Interviewer: Two sequences first. The target is a DUF1659 domain-containing protein from Clostridium, possibly one domain of it: MEITTLTKKSLVLKYEVYNPEEDKNIPTSQKFSNIKTNASDEALKNVGEKLAVLINSTGVFIKKEENYIFD
The starting binder, a nanobody numbered sequentially along its chain: QVQLVESGGGLVQAGGSLTLSCVASGRTSSINSMGWFRQAPGKEREFVAAINWNGGSTNYADSVKGRFTISRDDAKNTVYLQMNSLKPEETAVYYCAAVAPIDEYDPYDFDLYWGQGTQVTVSS
Where does the nanobody sit, and how firmly is any of this known?

Designer: It covers a helix end and the loop after it (K50, L51, V53, L54, then I55 and N56), plus a neighbouring strand and loop (F32, then S33 and N34). In the starting model, the binder's F37, F47, A50, V99 and L112 rest on the helix side. Its S33, N52, S57 and N59 hydrogen-bond around L54 to N56, and D109 and D111 do so with the target's S33 and N34. All of this, structures and outcomes alike, comes from computation; no experiment has checked any of it.

Interviewer: Trial 1 is N32Y, in CDR1. How do you rate it: helps, hurts, or neutral?

Designer: Hurts, by prediction, so the starting design remains the template. N32 has only slight contact with the target's Q30 and I55, and the model finds no dependable placement for Y32. With so little contact to lose, the interface doesn't explain the drop. Tyrosine is much larger than asparagine, and the surroundings may not accommodate it here.

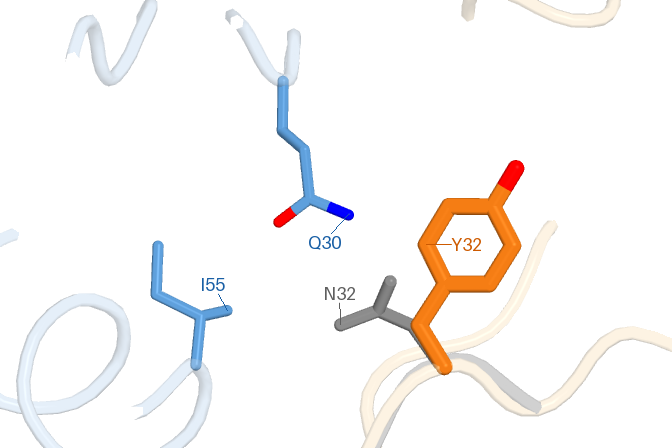
N32Y: the old side chain is gray, the new one orange, and the target's Q30 and I55 are blue. Dashes in these pictures mark polar contacts in a single prediction; the description keeps to bonds found in a majority of the models.

Interviewer: Trial 2 is V99I, in CDR3. Does it undermine what the template already does well against the target?

Designer: No, it is predicted to build on it, and V99I is carried forward. V99 packs against the target's F32 and L54. I99 keeps both and adds L51, while the binder's S33 also comes to rest on L54. Isoleucine is slightly larger and just as greasy, which probably suits this hydrophobic patch.

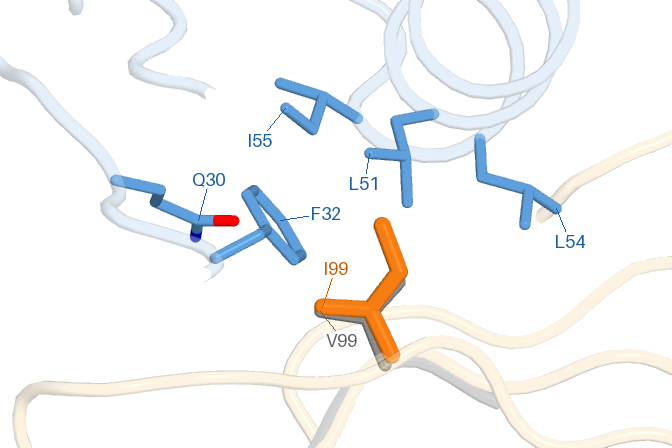
V99I beside the target's F32, L51 and L54.

Interviewer: Trial 3 is D109Y, also in CDR3. I'd like to know whether it improves the affinity of this binder for the target.

Designer: No, predicted affinity drops, and by a lot. The template stays. D109 hydrogen-bonds to both the backbone and the side chain of the target's S33. Y109 has no reliable modelled position. Tyrosine brings a bulky ring and no negative charge, so it is likely a poor stand-in for a small acid beside a serine.

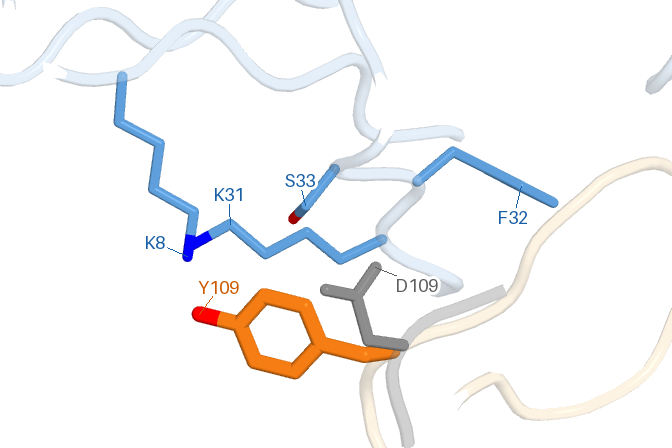
D109Y near the target's K31, F32 and S33.

Interviewer: Trial 4 is S33P, in CDR1. Any binding penalty from it?

Designer: Yes, a large predicted penalty, so the template is unchanged. The binder's S33 hydrogen-bonds through its side chain to the backbone of the target's L54 and also packs on that leucine. P33 can't be placed with confidence. Proline has no hydroxyl, so that hydrogen bond cannot be remade, which probably accounts for part of the loss.

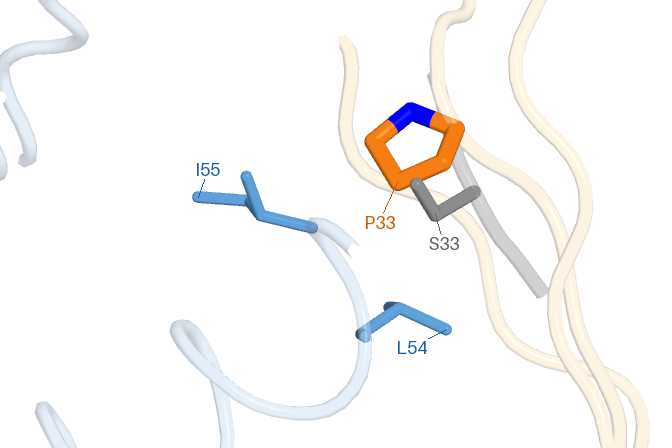
S33P next to the target's L54 and I55.

Interviewer: Trial 5 pairs S33M + A97L, one in CDR1 and one in CDR3. Does the pair make this binder stickier to the target?

Designer: No, much less sticky by prediction, and neither substitution is kept. The binder's S33 again stands to lose its hydrogen bond to L54's backbone, since methionine has no hydroxyl. A97 only grazes L54. Neither new side chain settles into a trustworthy position. The added bulk may also be a problem, but the two were changed together, so their shares can't be separated.

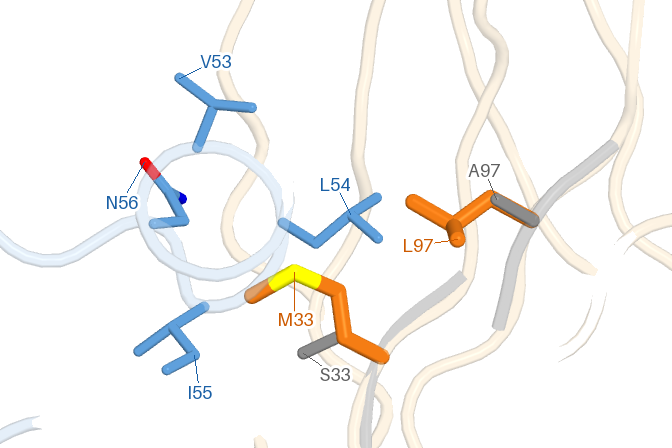
S33M + A97L near the target's V53, L54 and I55.

Interviewer: Trial 6 is Y108W, in CDR3. Helps, hurts, or neutral?

Designer: Hurts badly, according to the prediction; the template keeps Y108. That tyrosine has just a slight contact with the target's K31, and W108 has no dependable placement. The contacts alone don't explain so large a fall. Tryptophan's greater size is a possible cause, no more than that.

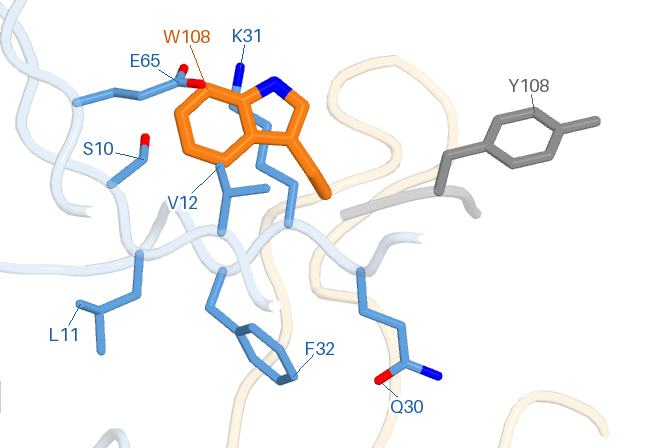
Y108W near the target's Q30, K31 and F32.

Interviewer: Trial 7 combines N52W in CDR2 with L112K in CDR3. Does N52W + L112K undermine what the template does well?

Designer: Yes, it is predicted to undermine it severely, and the template stands. N52's side chain hydrogen-bonds to the backbone of the target's I55, while L112 packs on L51. Neither replacement is placed with confidence. A charged lysine is an unlikely partner for a leucine, and tryptophan is far bulkier than asparagine, but the trial can't say which one does the damage.

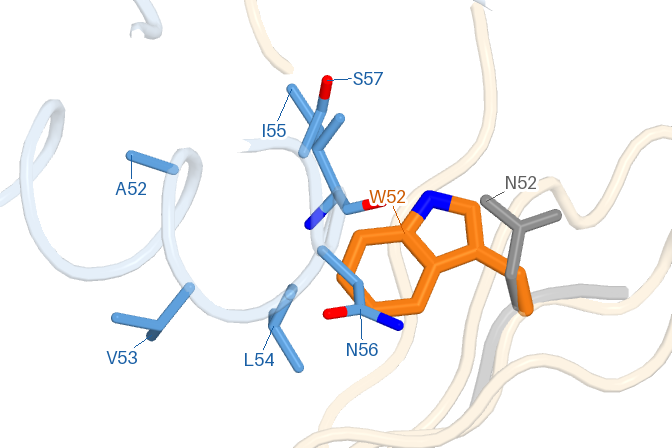
N52W near the target's L54, I55 and N56.

Interviewer: Trial 8 is T58S + I99V, in CDR2 and CDR3. Does affinity for the target improve?

Designer: No, predicted affinity drops, plainly though not drastically. I99 stays in the template. V99 keeps F32 and L54 but gives up L51, and the binder's S33 no longer packs on L54. That mirrors trial 2 in reverse, so the shorter side chain probably carries some of the cost. T58's backbone hydrogen bond to N56 also goes, leaving S58 with a faint contact, and the T58S share is not isolated.

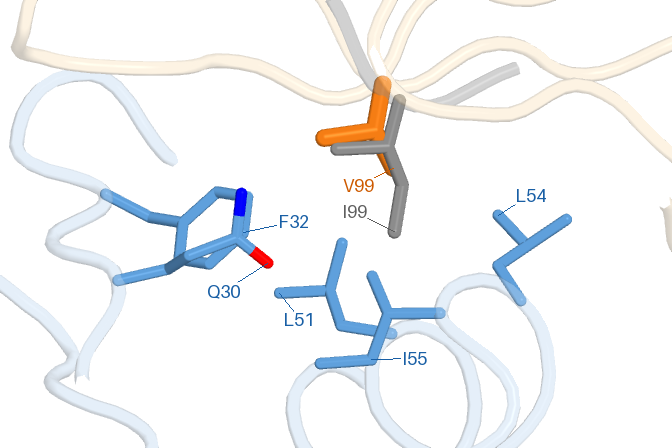
I99V, from the T58S + I99V pair, beside the target's F32, L51 and L54.

Interviewer: Trial 9 is S33W, in CDR1. Is there a binding penalty?

Designer: Yes, a heavy one is predicted, and the template keeps its serine. The contacts at stake are the hydrogen bond to the backbone of the target's L54 and the packing on that residue. W33 has no settled pose. Tryptophan is aromatic and very large where a small polar side chain sat, so it probably can't fill the same role.

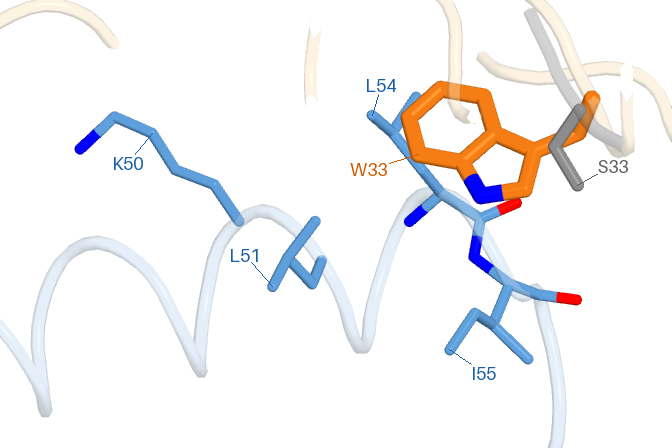
S33W near the target's L51, L54 and I55.

Interviewer: Trial 10 is F110H, in CDR3. Does it make the binder stickier?

Designer: Yes, stickier by prediction, so F110H joins V99I in the template. F110 packs on the target's Q30 and F32 and pairs backbone to backbone with K31. H110 retains all of that and adds a side-chain hydrogen bond to Q30; Y108's backbone gains one to Q30 too. Histidine is both aromatic and polar, which likely suits a spot with a phenylalanine and a glutamine side by side.

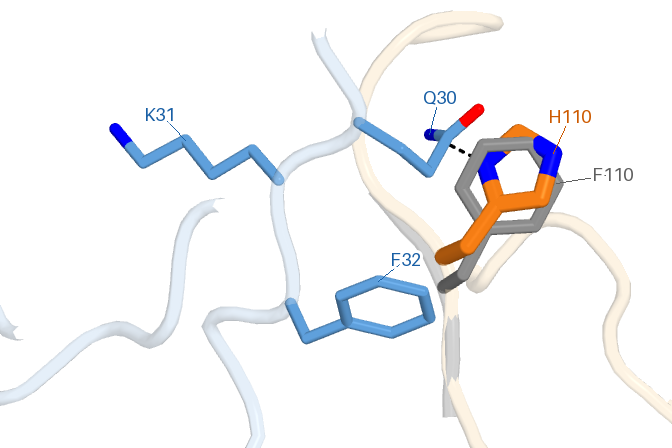
F110H against the target's Q30, K31 and F32.

Interviewer: Trial 11 is L112F, in CDR3. How does it rate?

Designer: It hurts, and the predicted loss is large; L112 stays. F112 actually touches more of the target, with K50 and L54 added to L51. Yet the hydrogen bonds to Q30 from H110 and from Y108's backbone both vanish. Perhaps the larger ring gains local packing at the expense of the neighbouring strand.

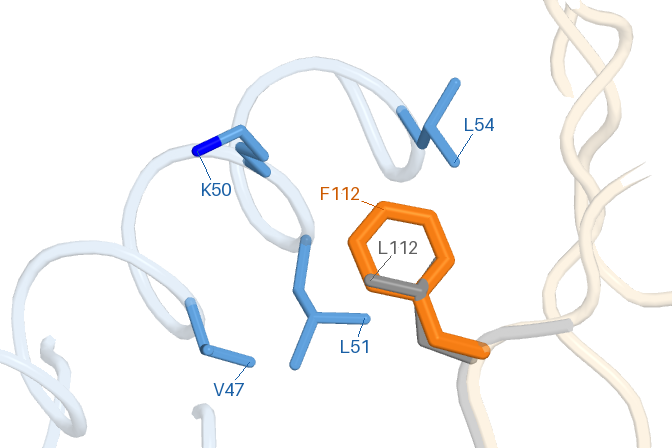
L112F over the target's K50, L51 and L54.

Interviewer: Trial 12 is D109N, in CDR3. Does it undermine the template's strengths?

Designer: Yes, it is predicted to, by a plain margin, so D109 remains. N109 keeps both hydrogen bonds to the target's S33 but loses its packing there, and the Q30 hydrogen bonds from Y108 and H110 disappear. Asparagine is close to aspartate in size but uncharged, so the negative charge may matter here.

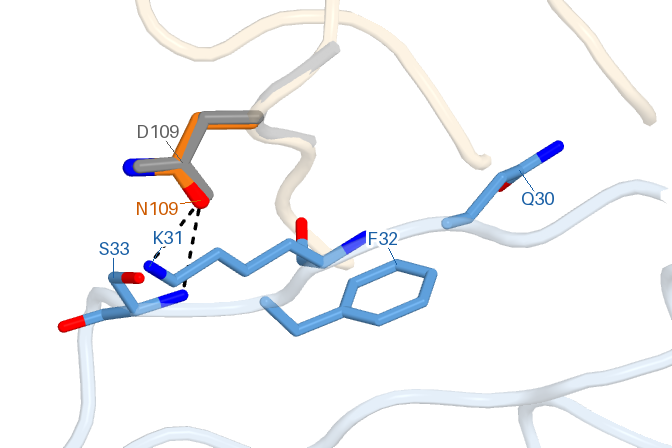
D109N near the target's Q30 and S33.

Interviewer: Trial 13 is N59Y, in CDR2. Would you expect better affinity for the target?

Designer: No, the predicted affinity falls a long way, and the template holds. N59's side chain hydrogen-bonds to the backbone of the target's V53 and packs on N56. Y59 keeps only the packing, and T58's backbone hydrogen bond to N56 is lost as well. Tyrosine's bulk probably prevents it from standing in for the compact amide.

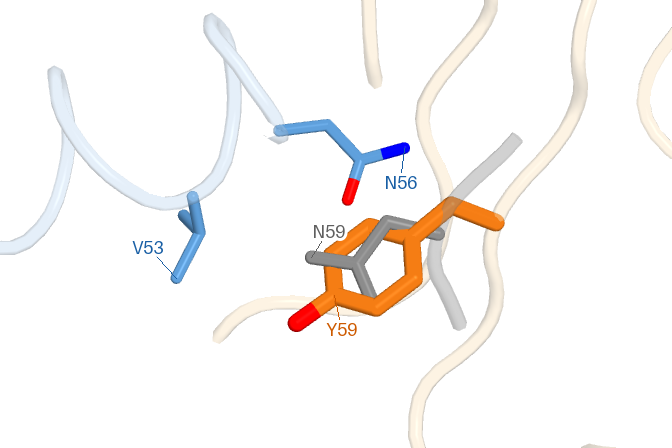
N59Y beside the target's V53 and N56.

Interviewer: Trial 14 brings N32Y back alongside N52F, in CDR1 and CDR2. Any penalty from N32Y + N52F?

Designer: None; the pair is a predicted bonus, and both enter the template. Y32 now packs on the target's I55 and hydrogen-bonds to N56's backbone, and F52 packs on L54, I55 and N56. The price is packing on L54 by the binder's S33 and A50, plus T58's backbone hydrogen bond to N56. Two aromatic rings over I55 plausibly outweigh that. N32Y alone scored worse on an earlier template, and N52F is untested alone, so the credit belongs to the pair.

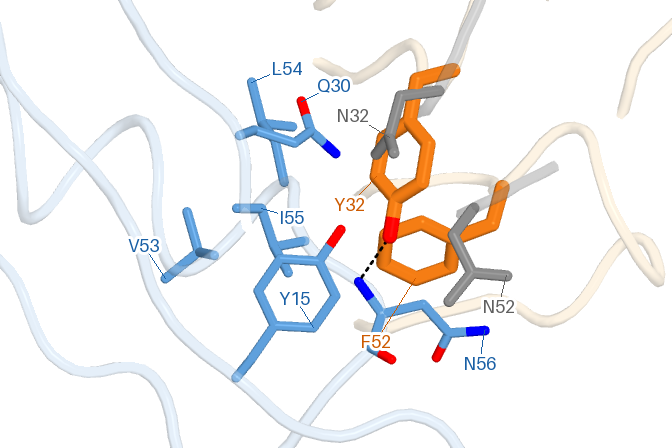
N32Y + N52F around the target's L54, I55 and N56.

Interviewer: Trial 15 is Y105D + Y108D, both in CDR3. Stickier or not?

Designer: Much less sticky, by prediction, and both tyrosines stay. Y105 has no steady contact with the target, and Y108 pairs backbone to backbone with K31. Neither aspartate has a dependable position. Since Y108's listed contact runs through its backbone, the lost side chains don't directly explain the fall, and the two substitutions can't be told apart.

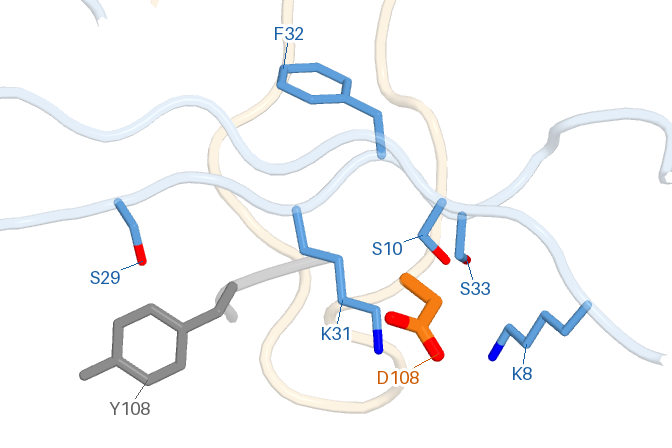
Y108D, from the Y105D + Y108D pair, near the target's K31, F32 and S33.

Interviewer: Trial 16 is H110W, in CDR3. Helps, hurts, or neutral?

Designer: Hurts, with a large predicted drop, so H110 is retained. It packs on the target's Q30 and F32 and shares a backbone pairing with K31, whereas W110 finds no trusted pose. Tryptophan is aromatic too, but bulkier than either histidine or the original phenylalanine, so size is the likelier problem.

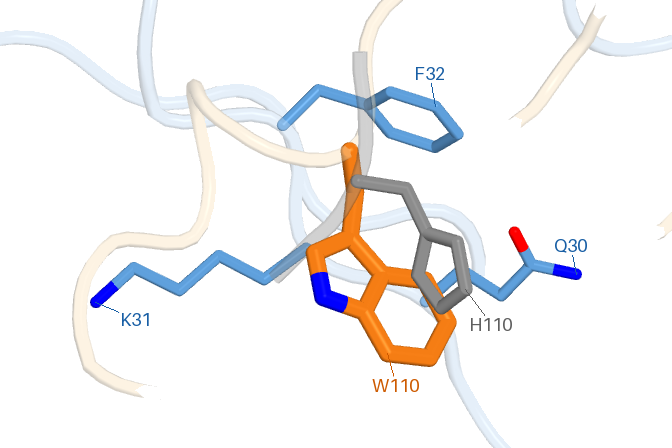
H110W against the target's Q30, K31 and F32.

Interviewer: Trial 17 is D109N again, now on the newer template. Does it undermine what that template does well?

Designer: Yes, and severely, by prediction; D109 stays. This time the whole pose shifts. N109 leaves the target's S33 and only grazes S29, F37 loses K50 and V53, and I99 loses F32. New contacts appear, including a salt bridge from the binder's E44 to K50, but they evidently don't compensate in the model. As before, removing the acid's charge is the suspected cause.

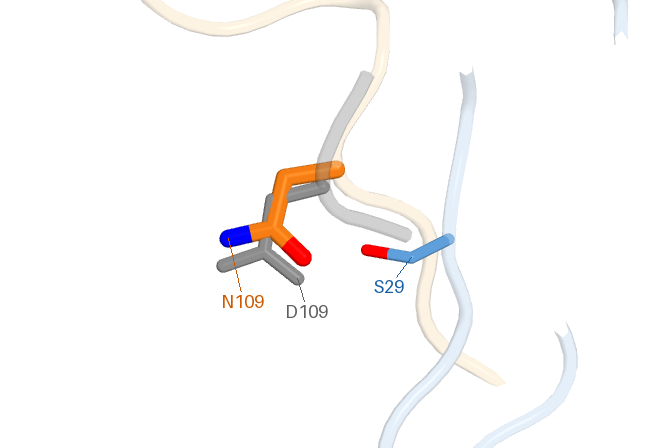
D109N in its shifted pose, near the target's S29.

Interviewer: Trial 18 is G35H, in CDR1. Does it improve affinity for the target?

Designer: No, predicted affinity drops sharply, and G35 is kept. The glycine barely meets the target's L54, so few contacts are at risk, and H35 has no reliable placement. Glycine has no side chain at all, so a histidine ring may simply lack room.

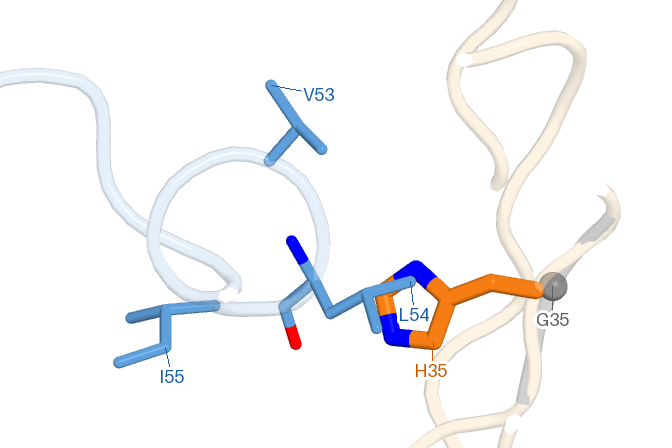
G35H near the target's V53, L54 and I55.

Interviewer: Which design stands as the overall best?

Designer: The template from trial 14, carrying N32Y, N52F, V99I and F110H. It is predicted to be far better than the start: QVQLVESGGGLVQAGGSLTLSCVASGRTSSIYSMGWFRQAPGKEREFVAAIFWNGGSTNYADSVKGRFTISRDDAKNTVYLQMNSLKPEETAVYYCAAIAPIDEYDPYDHDLYWGQGTQVTVSS

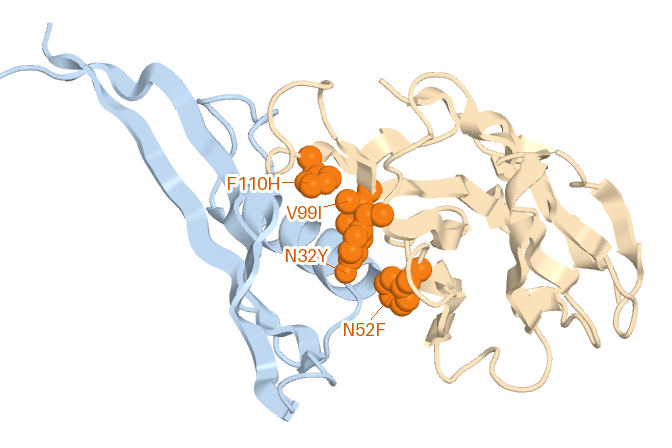
The whole complex, with the target pale blue, the binder pale orange, and the side chains that differ from the start shown as orange spheres.

Interviewer: So what does this target want from a binder?

Designer: The predictions favor a greasy, snugly sized residue at 99, where isoleucine reaches F32, L51 and L54 and valine falls short. L112 should stay leucine: phenylalanine does badly there, and lysine fails in a pair. Position 110 favors a ring with a polar edge, histidine over phenylalanine, with tryptophan too much. D109 should remain an acid facing the target's S33, as tyrosine fails and asparagine fails twice. The binder's S33 should stay small and able to hydrogen-bond to L54's backbone, and N59 should keep its link to V53's backbone. Over I55 and N56, aromatics at 32 and 52 look good together, though neither has earned credit alone. What to avoid is bulk at 33, 35 and 108, and swaps that trade the Q30 and S33 contacts for extra packing elsewhere.